# Side-chain swaps in a minibinder against glycine cleavage system H protein

The target was the glycine cleavage system H protein from Actinomycetes.

Target sequence: MSWPGPPTTKGASVYPNDRKYSPDHEWLKEGAPSRVGITAYAATSLDEAVYVELPQVGAVVTAGVACGEIESVKSVSDLVAPASGTVTAVNDSVVDDPKLATDDPHGEGWLYEIEVTTTDDALMDAPAYESFVAELQ

Starting binder sequence: PSERERRELLEIFERMIRKRIRKTGRPKEDVIRQFMKNAYDYMLREGYTDEMIEEMLNYVMEVV

A model of the two together, with the target as the first chain:
Amino acid sequence: MSWPGPPTTKGASVYPNDRKYSPDHEWLKEGAPSRVGITAYAATSLDEAVYVELPQVGAVVTAGVACGEIESVKSVSDLVAPASGTVTAVNDSVVDDPKLATDDPHGEGWLYEIEVTTTDDALMDAPAYESFVAELQ
Amino acid sequence: PSERERRELLEIFERMIRKRIRKTGRPKEDVIRQFMKNAYDYMLREGYTDEMIEEMLNYVMEVV
């Protein structure tokens, strides 16, 4: 008699479908303004952020170019912009408590808002990003 | 945590803190206190007590 294994959560994706994802593990949620944050994959790799360096409001960032930094006790990562544009806001909650960026990376842990001029050609939807991170092992 | 683990963590903290002081130019005391505040939950999860954390803060204040 075989026992079916425990079911996986059907239809639940860690990566929301309402945004795009970069190979540098950041997401861009398009809107007016658009928002940027790190993915759950990046958050898990960092564990708990202890420091974040965000681009300043008014700064011009370029898709695929480092514009900041996020650090944990375990590692440091560049923040690589998923889009070109002008930064319109930063998340003061994350500046004051960097742990939020790794605790709720897709929600309240967003990093900055941007008025987008161009997006990164390599942006992926959620299913493509999930496949991409699966290949990283 | 063992004494070796504590020493290794302090070395990591010193390196990260010195980098922040160099990059920002902020007073070391401000950088150290912000860093230790931000790492507090991590240290608790790793088994450090409030007393140990305070000792580590005092140590970093002295050596950095």

All structures and binding effects described here were computed, and none was measured.

Design 1. The Gln34Met and Asn38Leu variant showed far poorer predicted binding than the starting binder, which remained the template. In the binder's second helix, Gln34 had no steady contact, but Asn38 had hydrogen-bonded to the backbone of target Val50 and rested against target Val50 and Pro98. Leucine's side chain cannot form that bond, a plausible cause, although the variant could not be placed reliably.

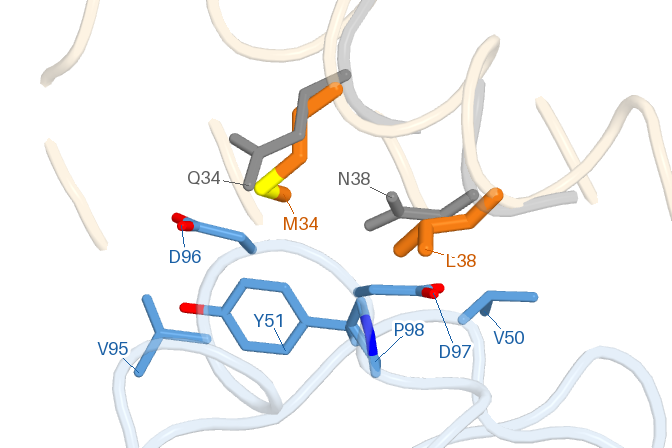
Asn38Leu and Gln34Met laid onto the template's pose near target Val50 and Pro98, with old side chains gray, new ones orange and target residues blue. Dashes in these pictures mark polar contacts in a single prediction; some don't hold up in repeat predictions, and the text doesn't count them.

Design 2. The predicted effect of Ile12Val and Lys19Arg, both in the first helix, was positive. Valine only grazed target Val73, as isoleucine had, and arginine kept lysine's salt bridges to target Glu69 and Glu71. Elsewhere, binder Arg45 no longer lay near the like charge of target Lys74. That relief may have helped, but neither swap could be credited alone. This design became the template.

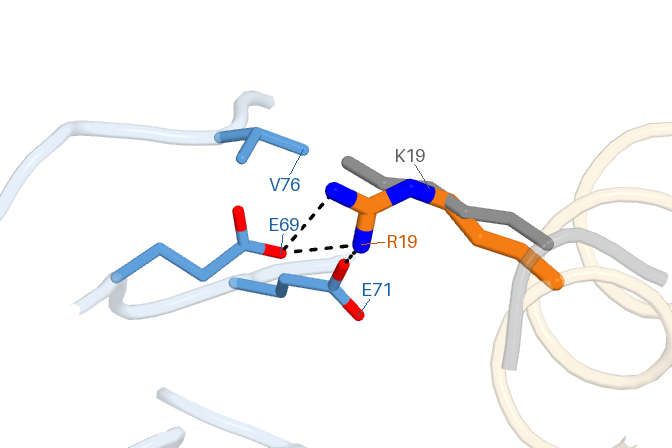
Lys19Arg with target Glu69, Glu71 and Val76.

Design 3. When Arg20Gln and Gln34Arg were introduced, the modelled complex was much weaker. Neutral Gln20 still lay against target Tyr51 but lost arginine's salt bridge to target Glu71. Where Gln34 had only brushed target Val95, Arg34 hydrogen-bonded to its backbone and paired with target Asp96. These additions did not rescue the design, and the template was kept.

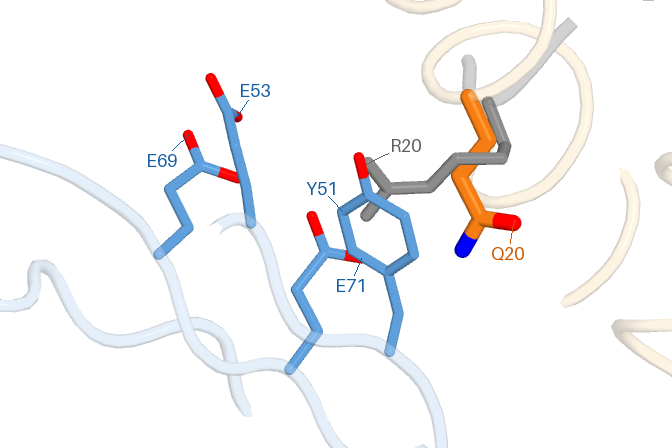
Arg20Gln with target Tyr51, Glu53, Glu69 and Glu71.

Design 4. Weaker binding was computed for Arg20Gln with Glu46Lys. Position 46, in the second helix, had no lasting target contact with either charge, so the likelier cause was again the lost salt bridge to target Glu71. The drop was smaller than in design 3, hinting that Arg34 had been a burden despite its contacts. Neither swap was retained.

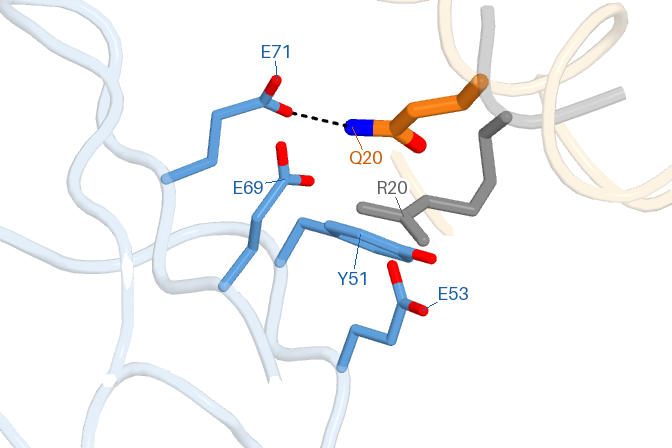
Arg20Gln beside target Tyr51 and Glu71.

Design 5. The prediction was that Gln34Arg and Asn38Gln greatly weakened binding. They replaced a glutamine at the edge of target Val95 and the asparagine bonded to the backbone of target Val50. Longer side chains one helical turn apart might have crowded the site, but no dependable pose emerged to show which was responsible. The template stayed.

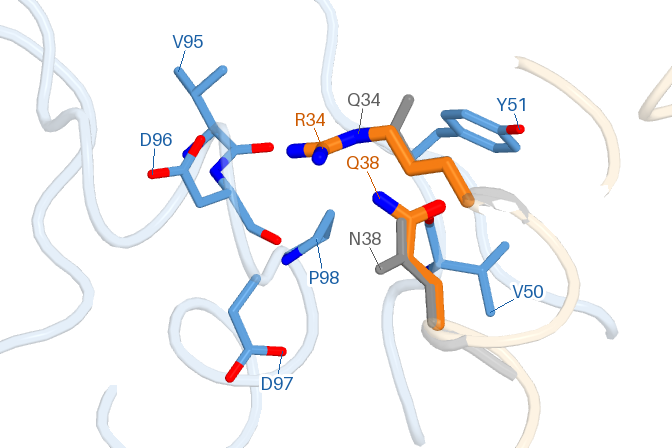
Asn38Gln and Gln34Arg laid onto the template's pose near target Val50, Val95 and Pro98.

Design 6. The Phe35Trp and Tyr42Asn variant showed much poorer predicted binding and was set aside. From the second helix, Phe35 had packed against target Val50, and Tyr42 against Val73 in a target loop. Enlarging one ring and replacing the other with a small amide may have spoiled the fit to these nonpolar side chains, though the variant's position was uncertain.

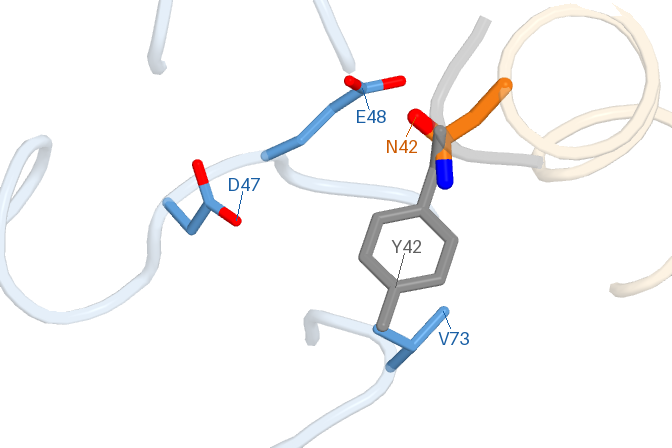
Tyr42Asn with target Asp47, Glu48 and Val73.

Design 7. The computed effect of Arg20Val and Val31Leu was negative. Valine preserved the packing against target Tyr51 but could not pair with target Glu71, while position 31 stayed clear of the interface. Binder Leu9 also replaced binder Met16 against target Val73. Nonpolar contact alone seemed insufficient at position 20, and the template was unchanged.

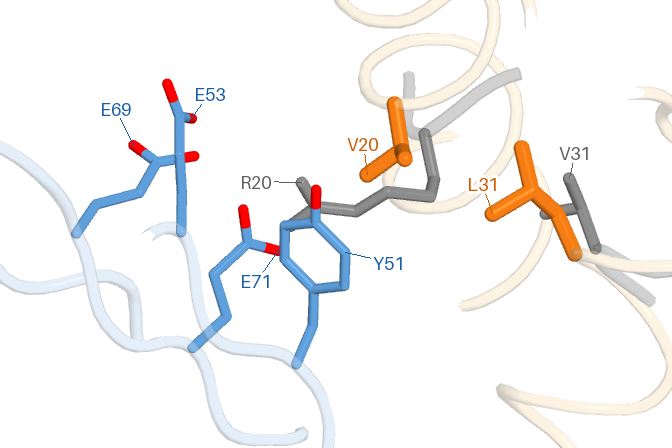
Arg20Val and Val31Leu with target Tyr51, Glu69 and Glu71.

Design 8. When Asn38Gln and Asp41Phe were introduced, the predicted complex was much tighter. Gln38, one carbon longer than asparagine, moved the backbone hydrogen bond from target Val50 to Val52 and lay against target Tyr51 and Pro98. Asp41 had paired with target Lys99 but also sat near the like charge of target Glu48. Phe41 gave up that attraction and that repulsion, resting instead on target Asp97. Elsewhere, binder Arg26 took over the salt bridge to target Glu53 from binder Lys23, and binder Val12 replaced Met16 against target Val73. A better-placed amide and a broad, uncharged ring could both have contributed. This design became the template, suggesting that the trouble in design 5 was Arg34 or the absence of Phe41.

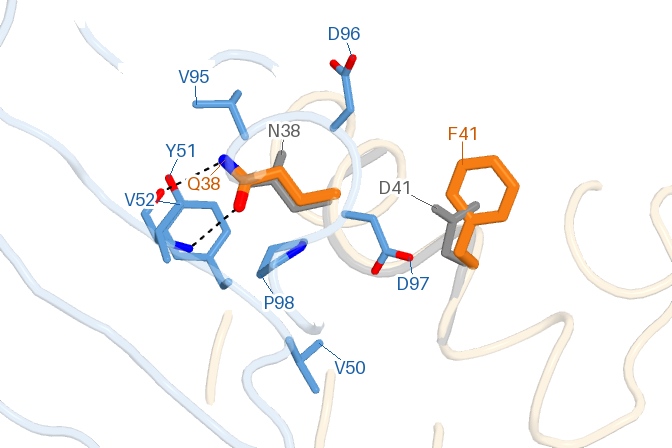
Asn38Gln and Asp41Phe near target Tyr51, Val52, Asp97 and Pro98, with the old binder laid onto the new pose.

Design 9. Weaker binding was computed for Arg20Lys with Phe41Trp. Lysine matched arginine's packing against target Tyr51 and its salt bridges, which in this template reached target Glu69 and Glu71. Tryptophan rested on target Asp97 as phenylalanine had. The contacts therefore did not explain the decline, and design 8 remained the template.

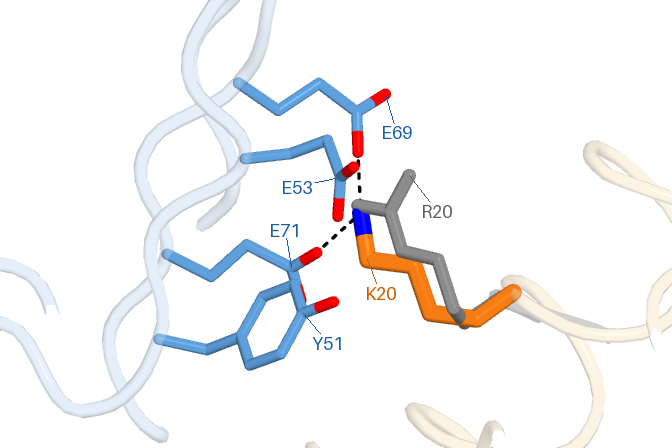
Arg20Lys with target Tyr51, Glu69 and Glu71.

Design 10. Arg20Lys and Phe41Ser were expected to weaken binding greatly. Lysine again kept arginine's contacts and serine still touched target Asp97, but binder Arg26 lost its salt bridge to target Glu53. Only position 41 differed from design 9, so serine was plainly the poorer choice there, perhaps because it offered far less surface than tryptophan. Both swaps were dropped.

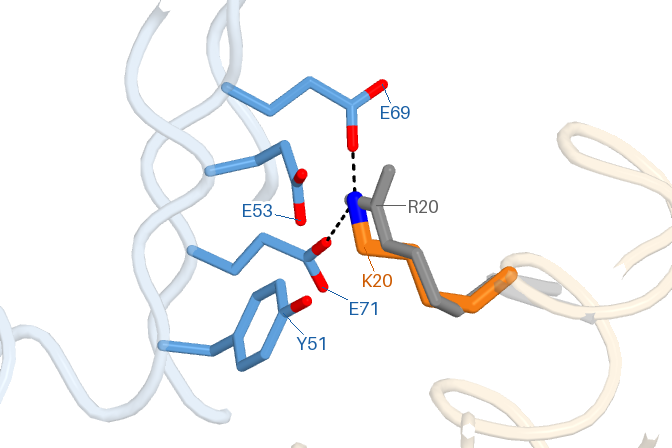
Arg20Lys among target Tyr51, Glu53, Glu69 and Glu71.

Design 11. The Gln38Asp and Phe41Asp variant showed far poorer modelled binding. Asp38 touched target Val50 but lost glutamine's packing and its hydrogen bond to the backbone of target Val52, while Asp41 made no steady contact. The binder shifted, and its Arg20 and Arg26 parted from target Glu69 and Glu53, respectively. Added negative charge probably suited this acidic surface badly. The template stood.

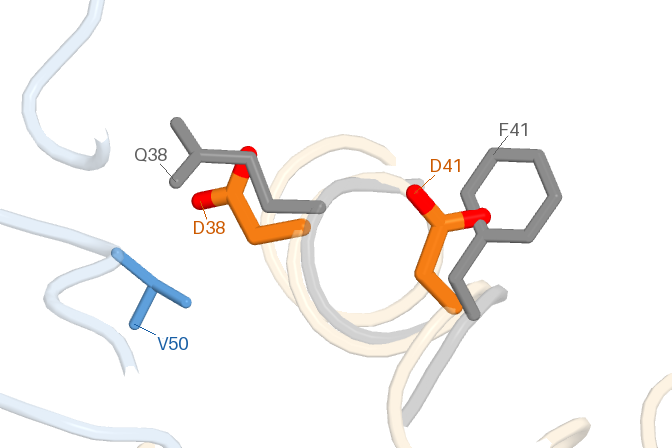
Gln38Asp and Phe41Asp near target Val50, with the old binder laid onto the new pose.

Design 12. The predicted effect of Phe35His and Phe41Gln was strongly negative. Histidine only skimmed target Tyr51, against which Phe35 had packed. Gln41 still met target Asp97, but binder Arg26 lost target Glu53. Trading hydrophobic rings for more polar side chains likely loosened the second helix's fit, and neither swap was carried forward.

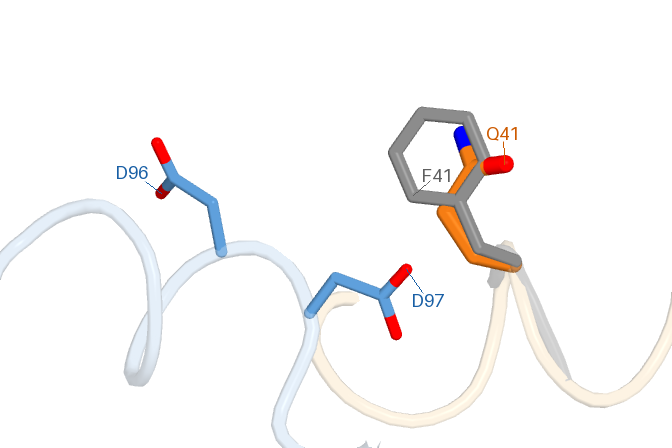
Phe41Gln with target Asp96 and Asp97.

Design 13. When Val12Thr and Arg20Glu were introduced, the computed complex was weaker. Threonine, similar in shape to valine, kept the contact with target Val73. Glu20 still lay against target Tyr51, but in place of arginine's salt bridges it brought negative charge close to target Glu53, Glu69 and Glu71. That repulsion was the likely cost, perhaps softened by a new hydrogen bond from binder Gln34 to target Glu53. The template was retained.

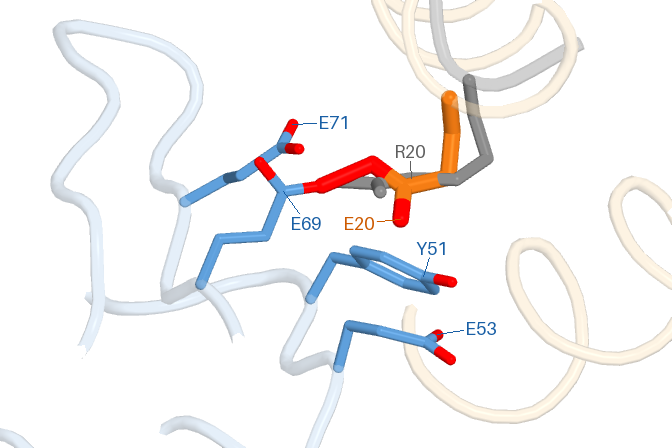
Arg20Glu with target Tyr51, Glu53, Glu69 and Glu71.

Design 14. Much weaker binding was computed for Arg19Lys with Phe41Ala. Lys19 lost arginine's salt bridge to target Glu71 and only brushed target Glu69 and Val76. Alanine still touched target Asp97, but with just a methyl group. Binder Arg20 also left target Tyr51, and binder Arg26 lost target Glu53. Shorter reach at position 19 and less surface at 41 could each have mattered, and the template was kept.

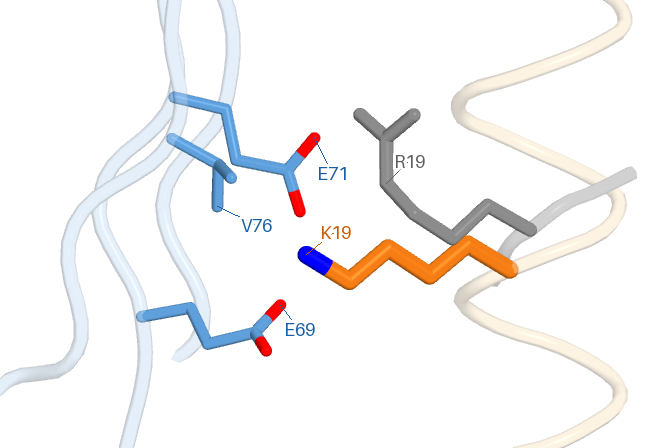
Arg19Lys with target Glu69, Glu71 and Val76.

Design 15. The prediction was that Arg26Lys and Gln38Glu sharply weakened binding. Arg26, in the loop after the first helix, had paired with target Glu53, which lysine could in principle also do. Glutamate, however, lacks the amide hydrogens that glutamine could offer the backbone of target Val52, and it adds negative charge. With no trustworthy pose, this explanation stayed tentative. Neither swap was adopted.

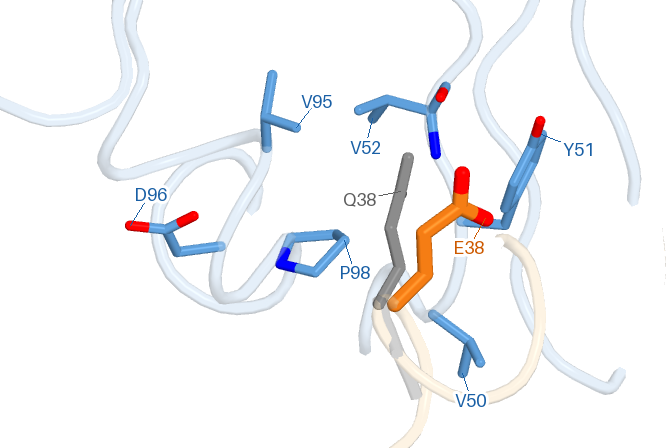
Gln38Glu laid onto the template's pose near target Tyr51, Val52 and Pro98.

Design 16. The Gln34Arg and Gln38Leu variant showed far poorer predicted binding and could not be placed with confidence. In the template, Gln34 both packed against and hydrogen-bonded to target Tyr51, while Gln38 bonded to the backbone of target Val52. Leucine could not supply the latter bond, and arginine may have been too long at position 34. The template stayed.

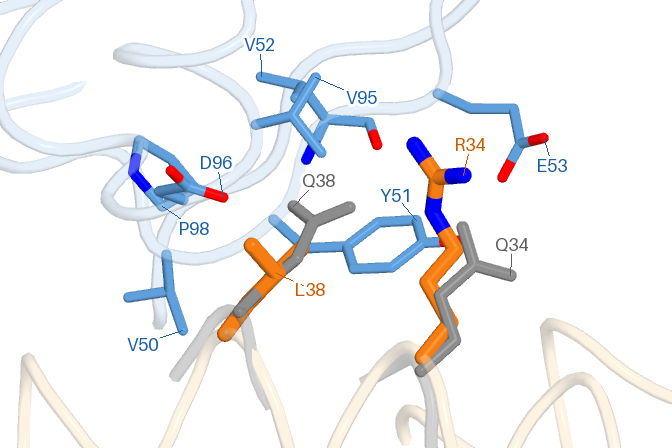
Gln38Leu and Gln34Arg laid onto the template's pose near target Tyr51, Val52 and Pro98.

Design 17. The modelled effect of Gln34Leu and Tyr42Val was strongly negative. Leucine could not replace the hydrogen bond to target Tyr51, and valine was probably too small to span target Glu48, Val50 and Val73 as tyrosine had. No reliable pose was available to confirm either reading, and both swaps were discarded.

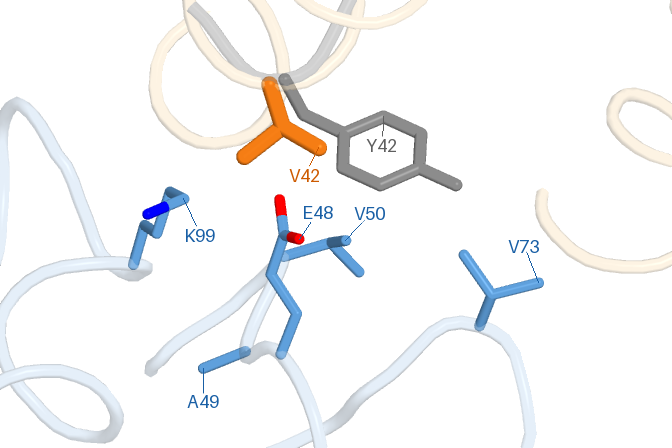
Tyr42Val with target Glu48, Val50 and Val73.

Design 18. When Gln34Asn and Gln38Leu were introduced, the predicted complex was much weaker, and its arrangement was uncertain. Asparagine kept an amide but may have fallen short of target Tyr51, while leucine removed the bond to the backbone of target Val52. Leu38 had now fared badly beside methionine, arginine and asparagine at position 34, which pointed to leucine without isolating it. The template was unchanged.

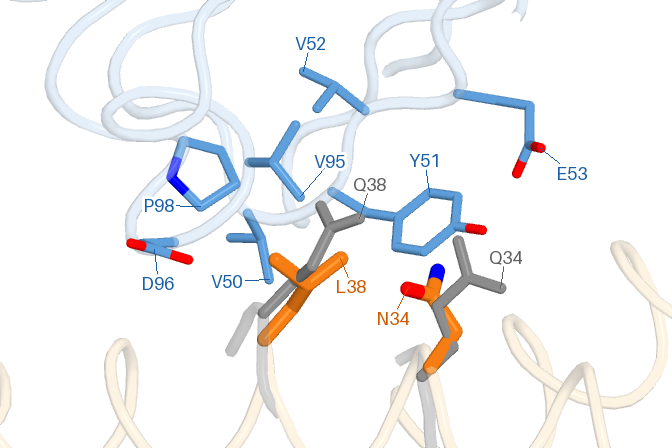
Gln38Leu and Gln34Asn laid onto the template's pose near target Tyr51, Val52 and Pro98.

The best overall was design 8, carrying Ile12Val, Lys19Arg, Asn38Gln and Asp41Phe. It had a confidently modelled interface and far better predicted binding than the starting binder.

Final binder sequence: PSERERRELLEVFERMIRRRIRKTGRPKEDVIRQFMKQAYFYMLREGYTDEMIEEMLNYVMEVV

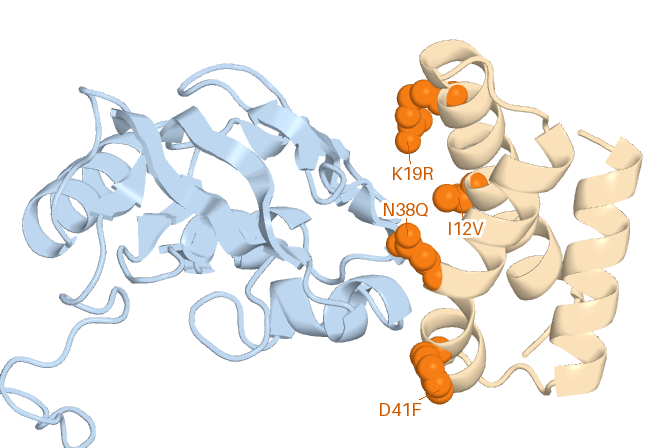
The whole final complex, with the target pale blue, the binder pale orange and side chains that differ from the start as orange spheres.

The predictions favored a binder that met the target's acidic strands with positive charge. Binder Arg19, Arg20 and Lys23 served target Glu69 and Glu71, while binder Arg26 reached target Glu53. Every design that replaced Arg20 fared worse, even with lysine, though always alongside another swap.

On the second helix, the predictions favored amides and aromatic rings: Gln38 for the backbone of target Val52, Gln34 and Phe35 against target Tyr51, Phe41 on target Asp97, and Tyr42 across target Glu48, Val50 and Val73. Because swaps came in pairs, most of these preferences were inferred. The modelled results argued against acidic residues at binder positions 20 and 38, arginine at 34, leucine at 38, and small or polar replacements for the rings at 41 and 42.